This binder is a nanobody against an HMA domain-containing protein from Neisseriaceae.

Target sequence: MAQTRLTASGVSSQADVDKIVTAGEAVAGARFVNVKLDDGTVVVTHSDDFNVEDFKTALKAAGYPAV

Starting nanobody, the first baseline, numbered sequentially along the chain: QVQLQESGGGLVQAGGSLRLSCAASGNIFGIVRSGWYRQAPGKERELVAGISSGGSTNYADSVKGRFTISRDNAKNTVYLQMNSLKPEDTAVYYCAVLDELDPDIGLFRDYWGQGTQVTVSS

Predicted structure:
């Protein structure tokens, strides 16, 4: 198990957090997605076959670009 | 270390109900999220329901209105109430928790149960 840390744009409410979790946890290899509302920090726990660029793409498509 | 003990699975007819339980024990620092996931044969694991430490819940569209996630913080236990079950709900259901070991550096550990079989017959 590994974890990756990103910062997402546009996180201002719990609804934003819920959307990020739903989109992020659908990415292959992703296990848990946690989002801190106050600063937009996103942590994803994942397997070795996880692709961080696919994860970033999924979040961007949901409206929350992450770096 | 955290151990998860799942219970409540089984065989049920369509339209029936089941309640899954997941008790967490061991060295818990601070569970920030708990969830139920499922995996049917030949399919990828999918989120069914999640609940945050603040009480916010989220559900897969396919179960919305039928399943309810809840928790009992005194028992460190998470529940999934499954009503109006359909054959397509047949899967192995896993509980999982995300524990925040160190908030200063953002260190987390996920823990997963062994899974419990839910079979819905038509």

Every structure and every binding effect described here is computed; nothing has been measured.

## Mutant 1: A96L, V97T, R109Y

These three CDR3 substitutions together are predicted to strongly destabilize the complex, so the baseline stays. In it, A96 lies against the target's F32, V97 makes only marginal contact with F32, and R109 rests on the target's M1. The mutant yields no dependable model of these contacts. Leucine's extra bulk at 96 may be hard to fit, but the three effects cannot be separated.

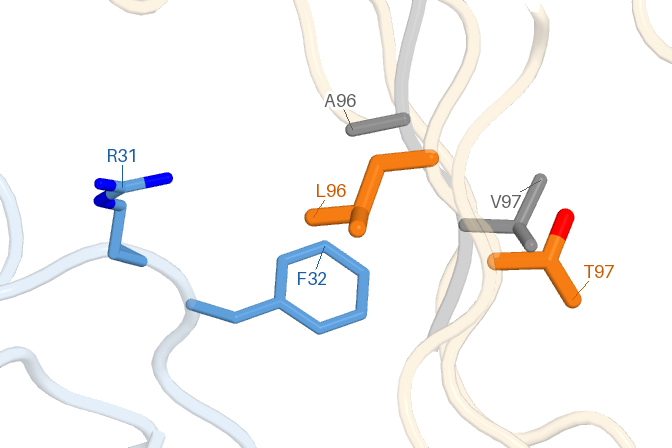
Close-up of A96L and V97T near the target's R31 and F32, with old side chains in gray, new ones in orange and target residues in blue. These views use one predicted model apiece and draw its polar contacts as dashes; the text counts only contacts that most of the models share.

## Mutant 2: V32S, R33Q, V97M

The predicted effect of this set, two substitutions in CDR1 and one in CDR3, is strongly negative, and the baseline is kept. Its R33 forms a salt bridge with the target's E25 and packs against F32, while V32 and V97 only graze N34 and F32. Glutamine has no charge to pair with E25, a likely contributor, though the model of the mutant is too uncertain to show what replaces these contacts.

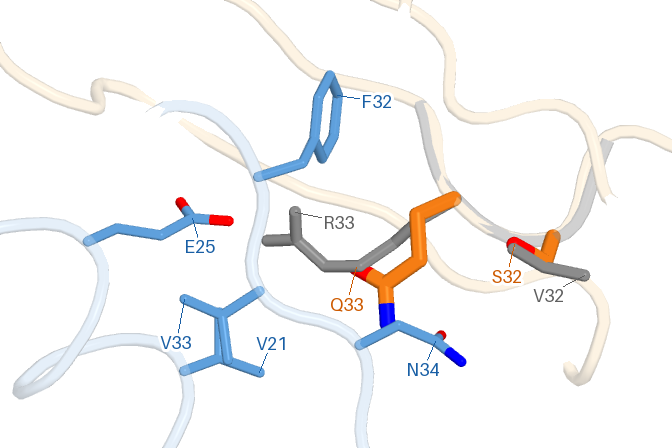
Close-up of R33Q and V32S, laid onto the earlier design's pose, near the target's V21, E25, F32, V33 and N34.

## Mutant 3: S56H

This single CDR2 substitution is predicted to boost binding, and H56 joins the baseline. S56 hydrogen-bonds to the target's Q14 and touches it; H56 keeps the touch, but that hydrogen bond is absent from the new model. F108 also loses its packing on Q3. The gain may come from histidine's larger, still polar side chain covering more of Q14.

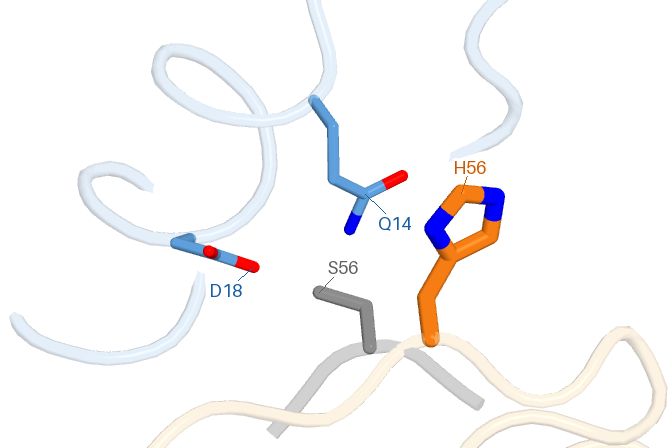
Close-up of S56H near the target's Q14 and D18.

## Mutant 4: H56L

Replacing the new histidine with leucine is predicted to diminish binding, so H56 remains. It sits against Q14, whereas L56 has no reliably modelled contact. Leucine is also larger than the original serine but has no polar group to offer the polar Q14, which probably makes it a poorer match.

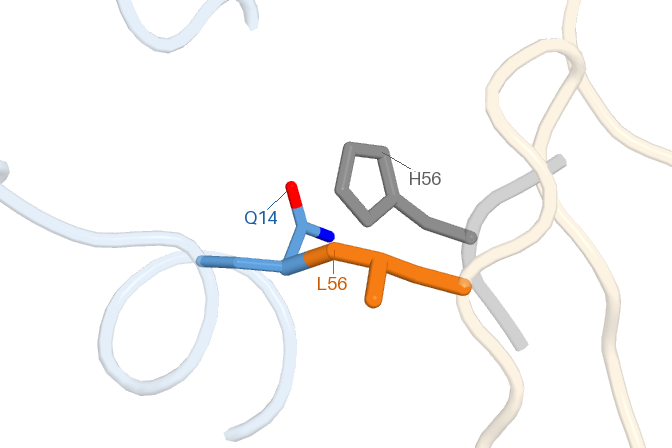
Close-up of H56L near the target's Q14.

## Mutant 5: R33D, F108P

One substitution in CDR1 and one in CDR3 are together predicted to be severely damaging; neither is carried forward. In the current baseline model, R33 packs on F32 and its side chain hydrogen-bonds to the backbone of the target's V33. F108 makes a backbone hydrogen bond to Q3 and leans on V43. No trustworthy placement emerges for either new residue. Aspartate reverses the charge at 33, probably a poor choice near the acidic E25, but proline's share is unknown.

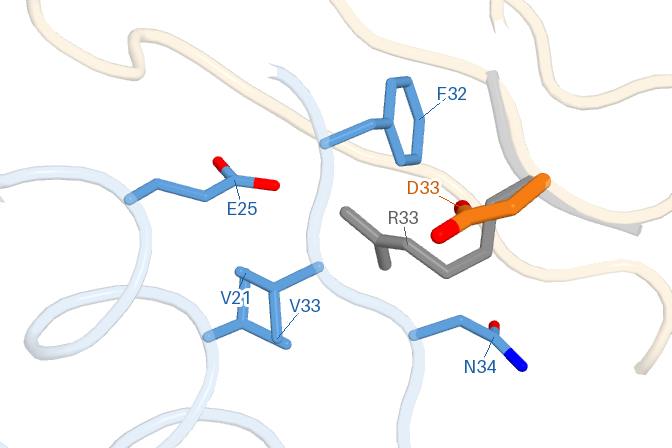
Close-up of R33D, laid onto the earlier design's pose, near the target's V21, E25, F32, V33 and N34.

## Mutant 6: N58L

This CDR2 substitution is predicted to be advantageous, and L58 enters the baseline. N58 packs only on the target's D18; L58 keeps that contact and also reaches V21. A nonpolar leucine suits a nonpolar valine better than asparagine does, which plausibly accounts for the gain.

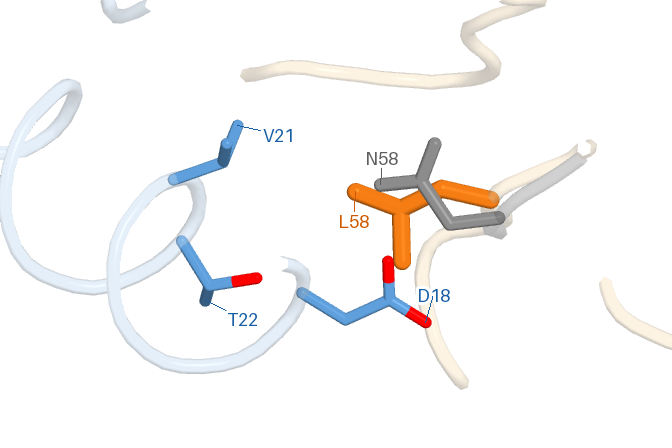
Close-up of N58L near the target's D18, V21 and T22.

## Mutant 7: L98I, F108V

Both substitutions lie in CDR3, and their combined predicted effect is strongly negative. The baseline is unchanged. L98 packs on F32 and N34, but I98 reaches only F32. V108 keeps the backbone hydrogen bond to Q3 yet loses the contact with V43, perhaps because valine is smaller than phenylalanine. Hydrogen bonds from H56 to Q14, from the backbone of G106 to Q3 and from D110 to T45 vanish too, so the damage is spread out and has no single clear source.

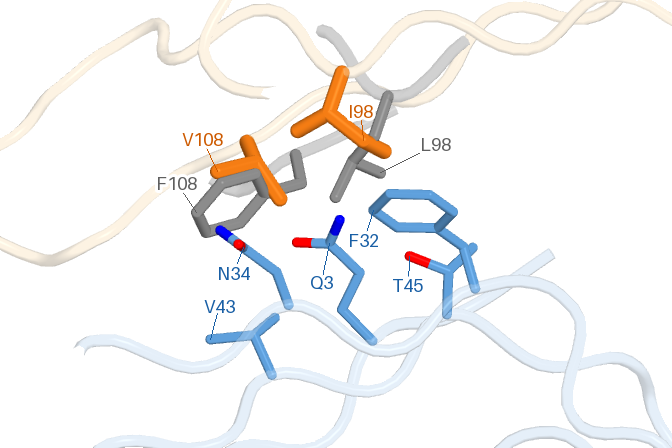
Close-up of F108V and L98I near the target's Q3, F32, N34, V43 and T45.

## Mutant 8: R33I, D110W

With one change in CDR1 and one in CDR3, this mutant is predicted to bind far less well, and the baseline holds. There, R33 pairs with E25, packs on F32 and hydrogen-bonds to the V33 backbone; D110 pairs with the target's R31, touches F32 and hydrogen-bonds to T45. Isoleucine and tryptophan are both uncharged, so neither can form the salt bridge it replaces. That fits the loss, although no firm model exists for the new side chains.

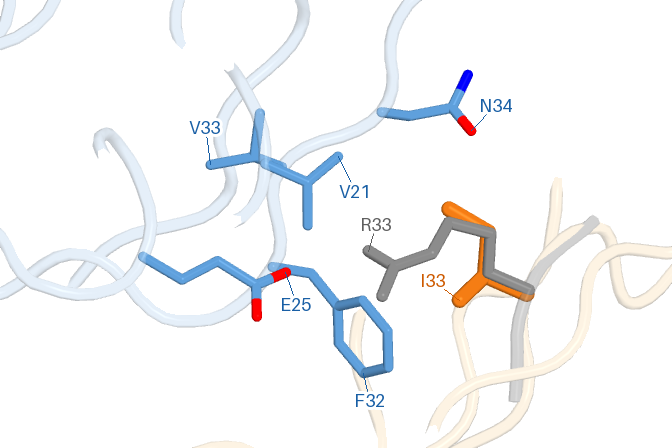
Close-up of R33I, laid onto the earlier design's pose, near the target's V21, E25, F32, V33 and N34.

## Mutant 9: R109L

This lone CDR3 substitution is predicted to destabilize the complex badly, so R109 stays. Its one listed contact is packing on the target's M1, and L109 has no dependable placement. Since leucine could in principle also pack on methionine, that contact does not explain so large a loss; the missing positive charge may matter.

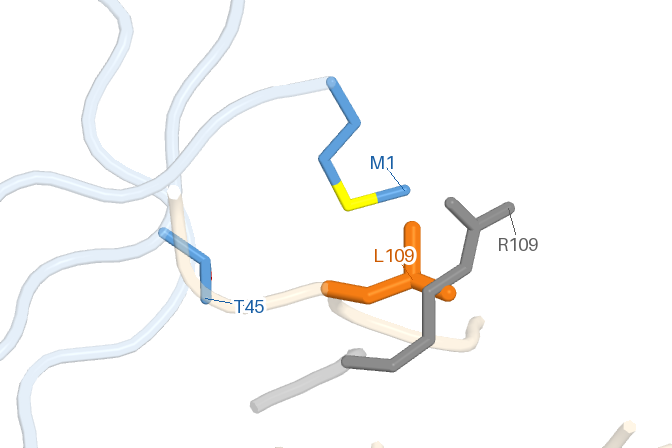
Close-up of R109L, laid onto the earlier design's pose, near the target's M1 and T45.

## Mutant 10: G106V, D110E

This CDR3 pair is predicted to be highly damaging, and the baseline remains as it is. Yet the direct contacts look intact: V106 keeps the backbone hydrogen bond to Q3 and adds packing on R5, while E110 retains its salt bridge with R31, its packing on F32 and its hydrogen bond to T45, and gains M1. Only the backbone hydrogen bond from I105 to R5 disappears. The contacts do not adequately explain the result.

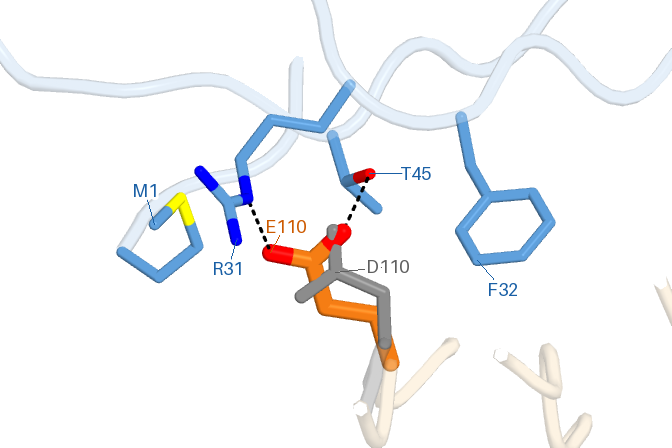
Close-up of D110E near the target's M1, R31, F32 and T45.

## Mutant 11: G106H, F108Y

Together, these CDR3 substitutions are predicted to stabilize the complex, and both are carried forward. H106 preserves the backbone hydrogen bond to Q3 and adds packing on R5 and T41. Y108 keeps its own backbone hydrogen bond to Q3 and its contact with V43, and gains a hydrogen bond to N34. Tyrosine's hydroxyl, absent from phenylalanine, likely makes that bond possible. The I105 hydrogen bond to R5 is lost here as well, and the two substitutions' shares are not isolated.

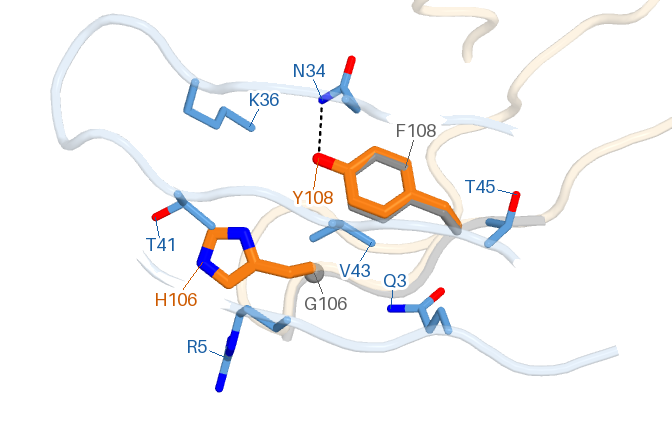
Close-up of F108Y and G106H near the target's Q3, R5, N34, K36, T41, V43 and T45.

## Mutant 12: I28T, F29S, D102N

Two substitutions in CDR1 and one in CDR3 have a positive predicted effect as a set, and all three join the baseline. None of these positions has a steady target contact before or after. The only recorded gain is Y108 packing on N34, which hardly explains the improvement. Replacing two nonpolar CDR1 residues with polar ones might suit exposed positions, but the contacts cannot confirm it.

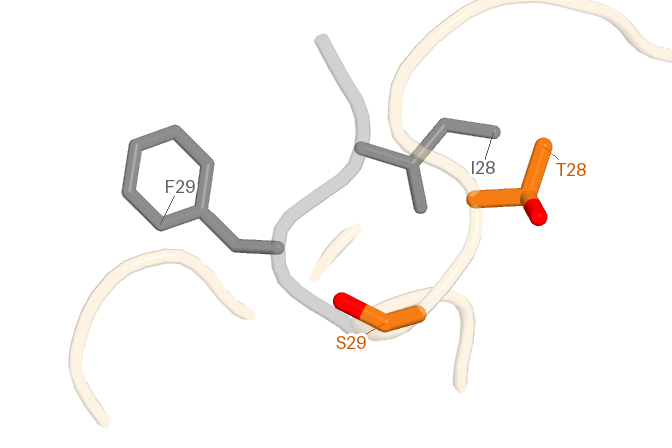
Close-up of I28T and F29S, where no target residue is near enough to be drawn.

## Mutant 13: Y108V, R109F

These neighboring CDR3 substitutions are predicted to diminish binding greatly, leaving the baseline in place. Y108 hydrogen-bonds to Q3 through its backbone and to N34, and packs on N34 and V43; R109 rests on M1. Neither replacement is placed reliably. Valine lacks tyrosine's hydroxyl and phenylalanine lacks arginine's charge, so either change could contribute.

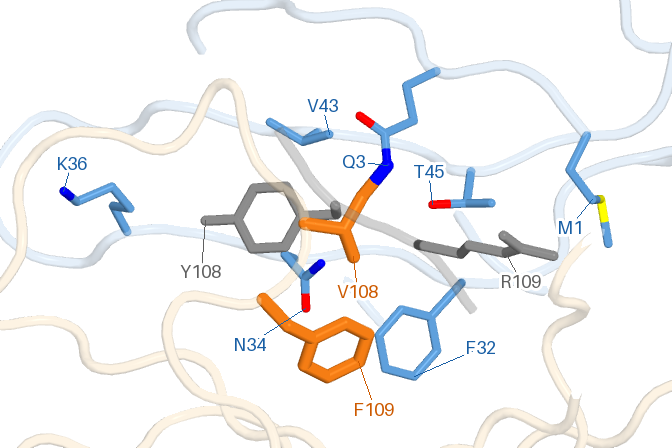
Close-up of Y108V and R109F near the target's M1, Q3, F32, N34, K36, V43 and T45.

## Mutant 14: R33K, V97P, D110T

This set, one substitution in CDR1 and two in CDR3, is predicted to be severely damaging; nothing is carried forward. The baseline's R33 contacts E25, F32 and the V33 backbone, D110 contacts R31, F32 and T45, and V97 barely meets F32. The mutant's contacts cannot be modelled with assurance. Threonine is uncharged and cannot pair with R31, a probable cost, while the effects of lysine and proline remain entangled with it.

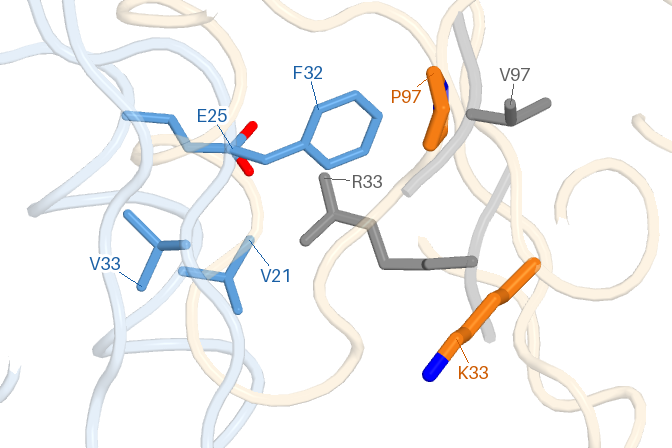
Close-up of R33K and V97P, laid onto the earlier design's pose, near the target's V21, E25, F32 and V33.

## Mutant 15: R33K, L98S

Lysine at CDR1 position 33, now paired with serine at CDR3 position 98, again has a strongly negative predicted effect. The baseline keeps R33, with its contacts to E25, F32 and the V33 backbone, and L98, which packs on F32 and N34. No settled model shows the replacements. Serine is small and polar, so it probably covers F32 poorly; lysine keeps the positive charge, and its separate effect is unresolved.

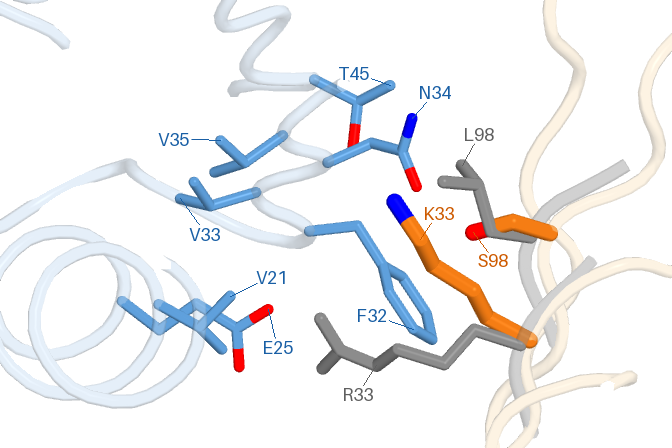
Close-up of R33K and L98S, laid onto the earlier design's pose, near the target's V21, E25, F32, V33, N34, V35 and T45.

## Mutant 16: L98F

On its own, this CDR3 substitution is predicted to be highly destabilizing, so L98 stays. F98 still packs on F32 and N34, but its surroundings change: the H106 backbone hydrogen bond to Q3, the R109 contact with M1 and the D110 hydrogen bond to T45 all go, while H106 gains V43. Phenylalanine's larger ring may force this rearrangement.

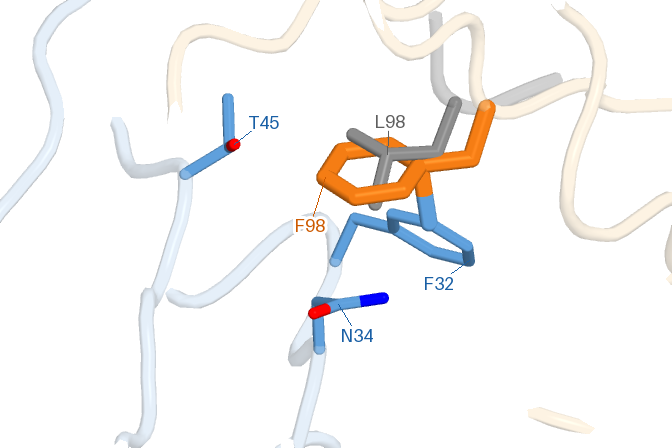
Close-up of L98F near the target's F32, N34 and T45.

## Mutant 17: L58N

Returning CDR2 position 58 to asparagine is predicted to diminish binding, and the baseline retains L58. Leucine packs on D18 and V21; N58 touches T22 instead. R33 gains packing on V21 and E25 but loses its hydrogen bond to the V33 backbone, and framework Y37 trades its E25 contacts for a hydrogen bond to the R31 backbone. Losing a nonpolar partner for V21 is a plausible reason.

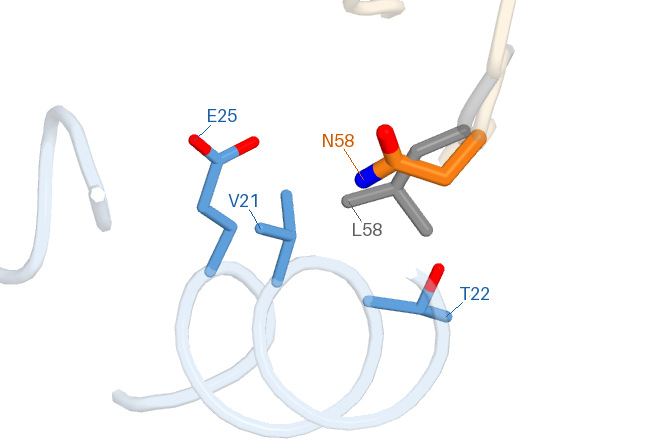
Close-up of L58N near the target's V21, T22 and E25, with the old binder laid onto the new pose.

## Mutant 18: R33L, D110Y

This pairing of a CDR1 and a CDR3 substitution is predicted to be severely damaging, and the baseline is untouched. R33 and D110 supply salt bridges to E25 and R31, respectively, besides their contacts with F32. Leucine and tyrosine carry no matching charges, which probably hurts, though neither has a dependable modelled position and their shares stay unknown.

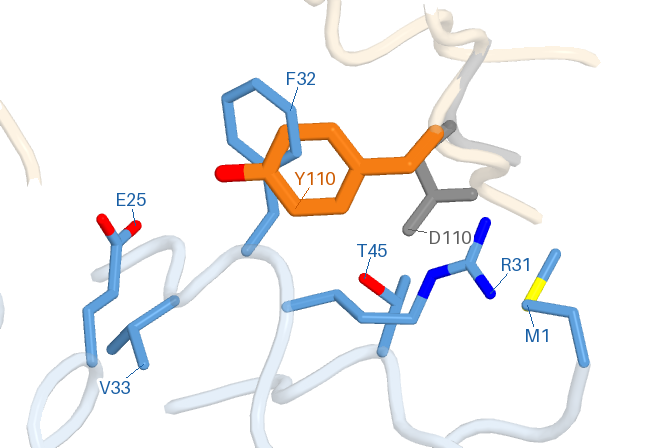
Close-up of D110Y, laid onto the earlier design's pose, near the target's M1, E25, R31, F32, V33 and T45.

## Mutant 19: A96I

This single CDR3 substitution is predicted to strongly diminish binding, so A96 remains. Alanine packs on F32, while the bulkier isoleucine gives no reliable arrangement. There may simply be too little room for a larger side chain here.

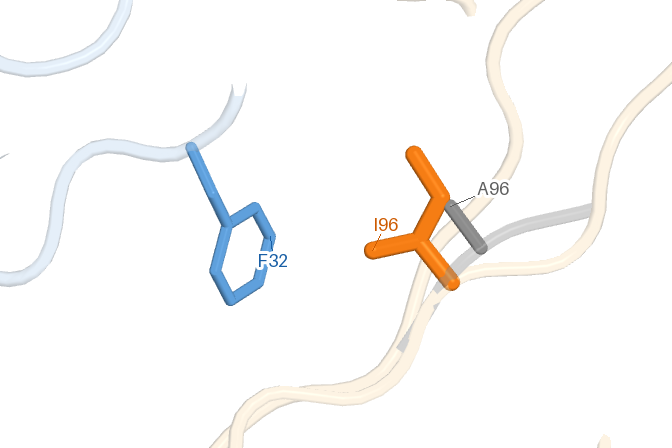
Close-up of A96I near the target's F32.

## Final design

The best design is the baseline after mutant 12, carrying I28T, F29S, S56H, N58L, D102N, G106H and F108Y. It is predicted to bind far better than the starting nanobody. In its model, H56 hydrogen-bonds to both Q14 and D18.

Final sequence: QVQLQESGGGLVQAGGSLRLSCAASGNTSGIVRSGWYRQAPGKERELVAGISSGGHTLYADSVKGRFTISRDNAKNTVYLQMNSLKPEDTAVYYCAVLDELNPDIHLYRDYWGQGTQVTVSS

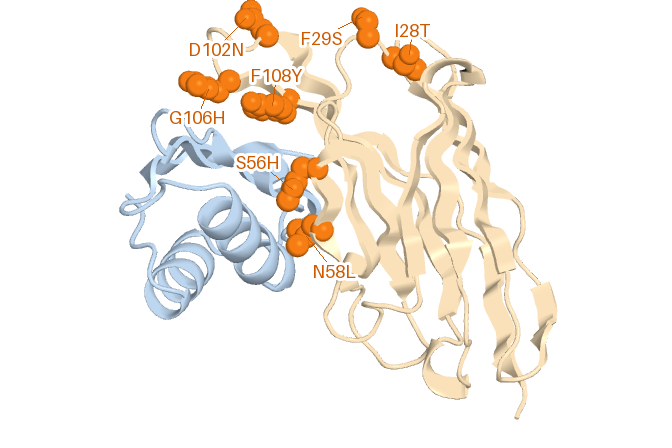
The whole final complex, with the target in pale blue, the binder in pale orange and the side chains that differ from the start as orange spheres.

## What this target wants from a binder

The predictions favor a charged frame around a snug, mostly nonpolar center. R33 faces E25 and D110 faces R31. Every replacement tried at either position accompanies a large predicted loss, but always alongside other substitutions, so keeping both is prudent rather than proven. E100, paired with K36, and the framework contacts of Y37, R45 and W112 are never altered.

Around F32, the case for restraint is firmer. A96 should stay small, since isoleucine alone is predicted to be very damaging, and L98 should stay leucine, since phenylalanine alone is too. R109 also merits keeping: leucine alone fails badly in the predictions, for reasons its contact with M1 does not settle.

Along the helix residues Q14, D18 and V21, position 56 favors histidine over both serine and leucine, and position 58 favors leucine over asparagine. At the edge formed by Q3, R5, T41 and V43, H106 and Y108 are favored as a pair, with N34 offering tyrosine a polar partner; their individual merits remain open. The substitutions at 28, 29 and 102 help as a set without touching the target, so they offer no contact rule.

What to avoid is extra bulk at 96, an aromatic ring at 98, and casual loss of charge at 33, 109 or 110. Preserved contacts are no guarantee either: G106V with D110E keeps nearly all of them and is still predicted to bind far worse.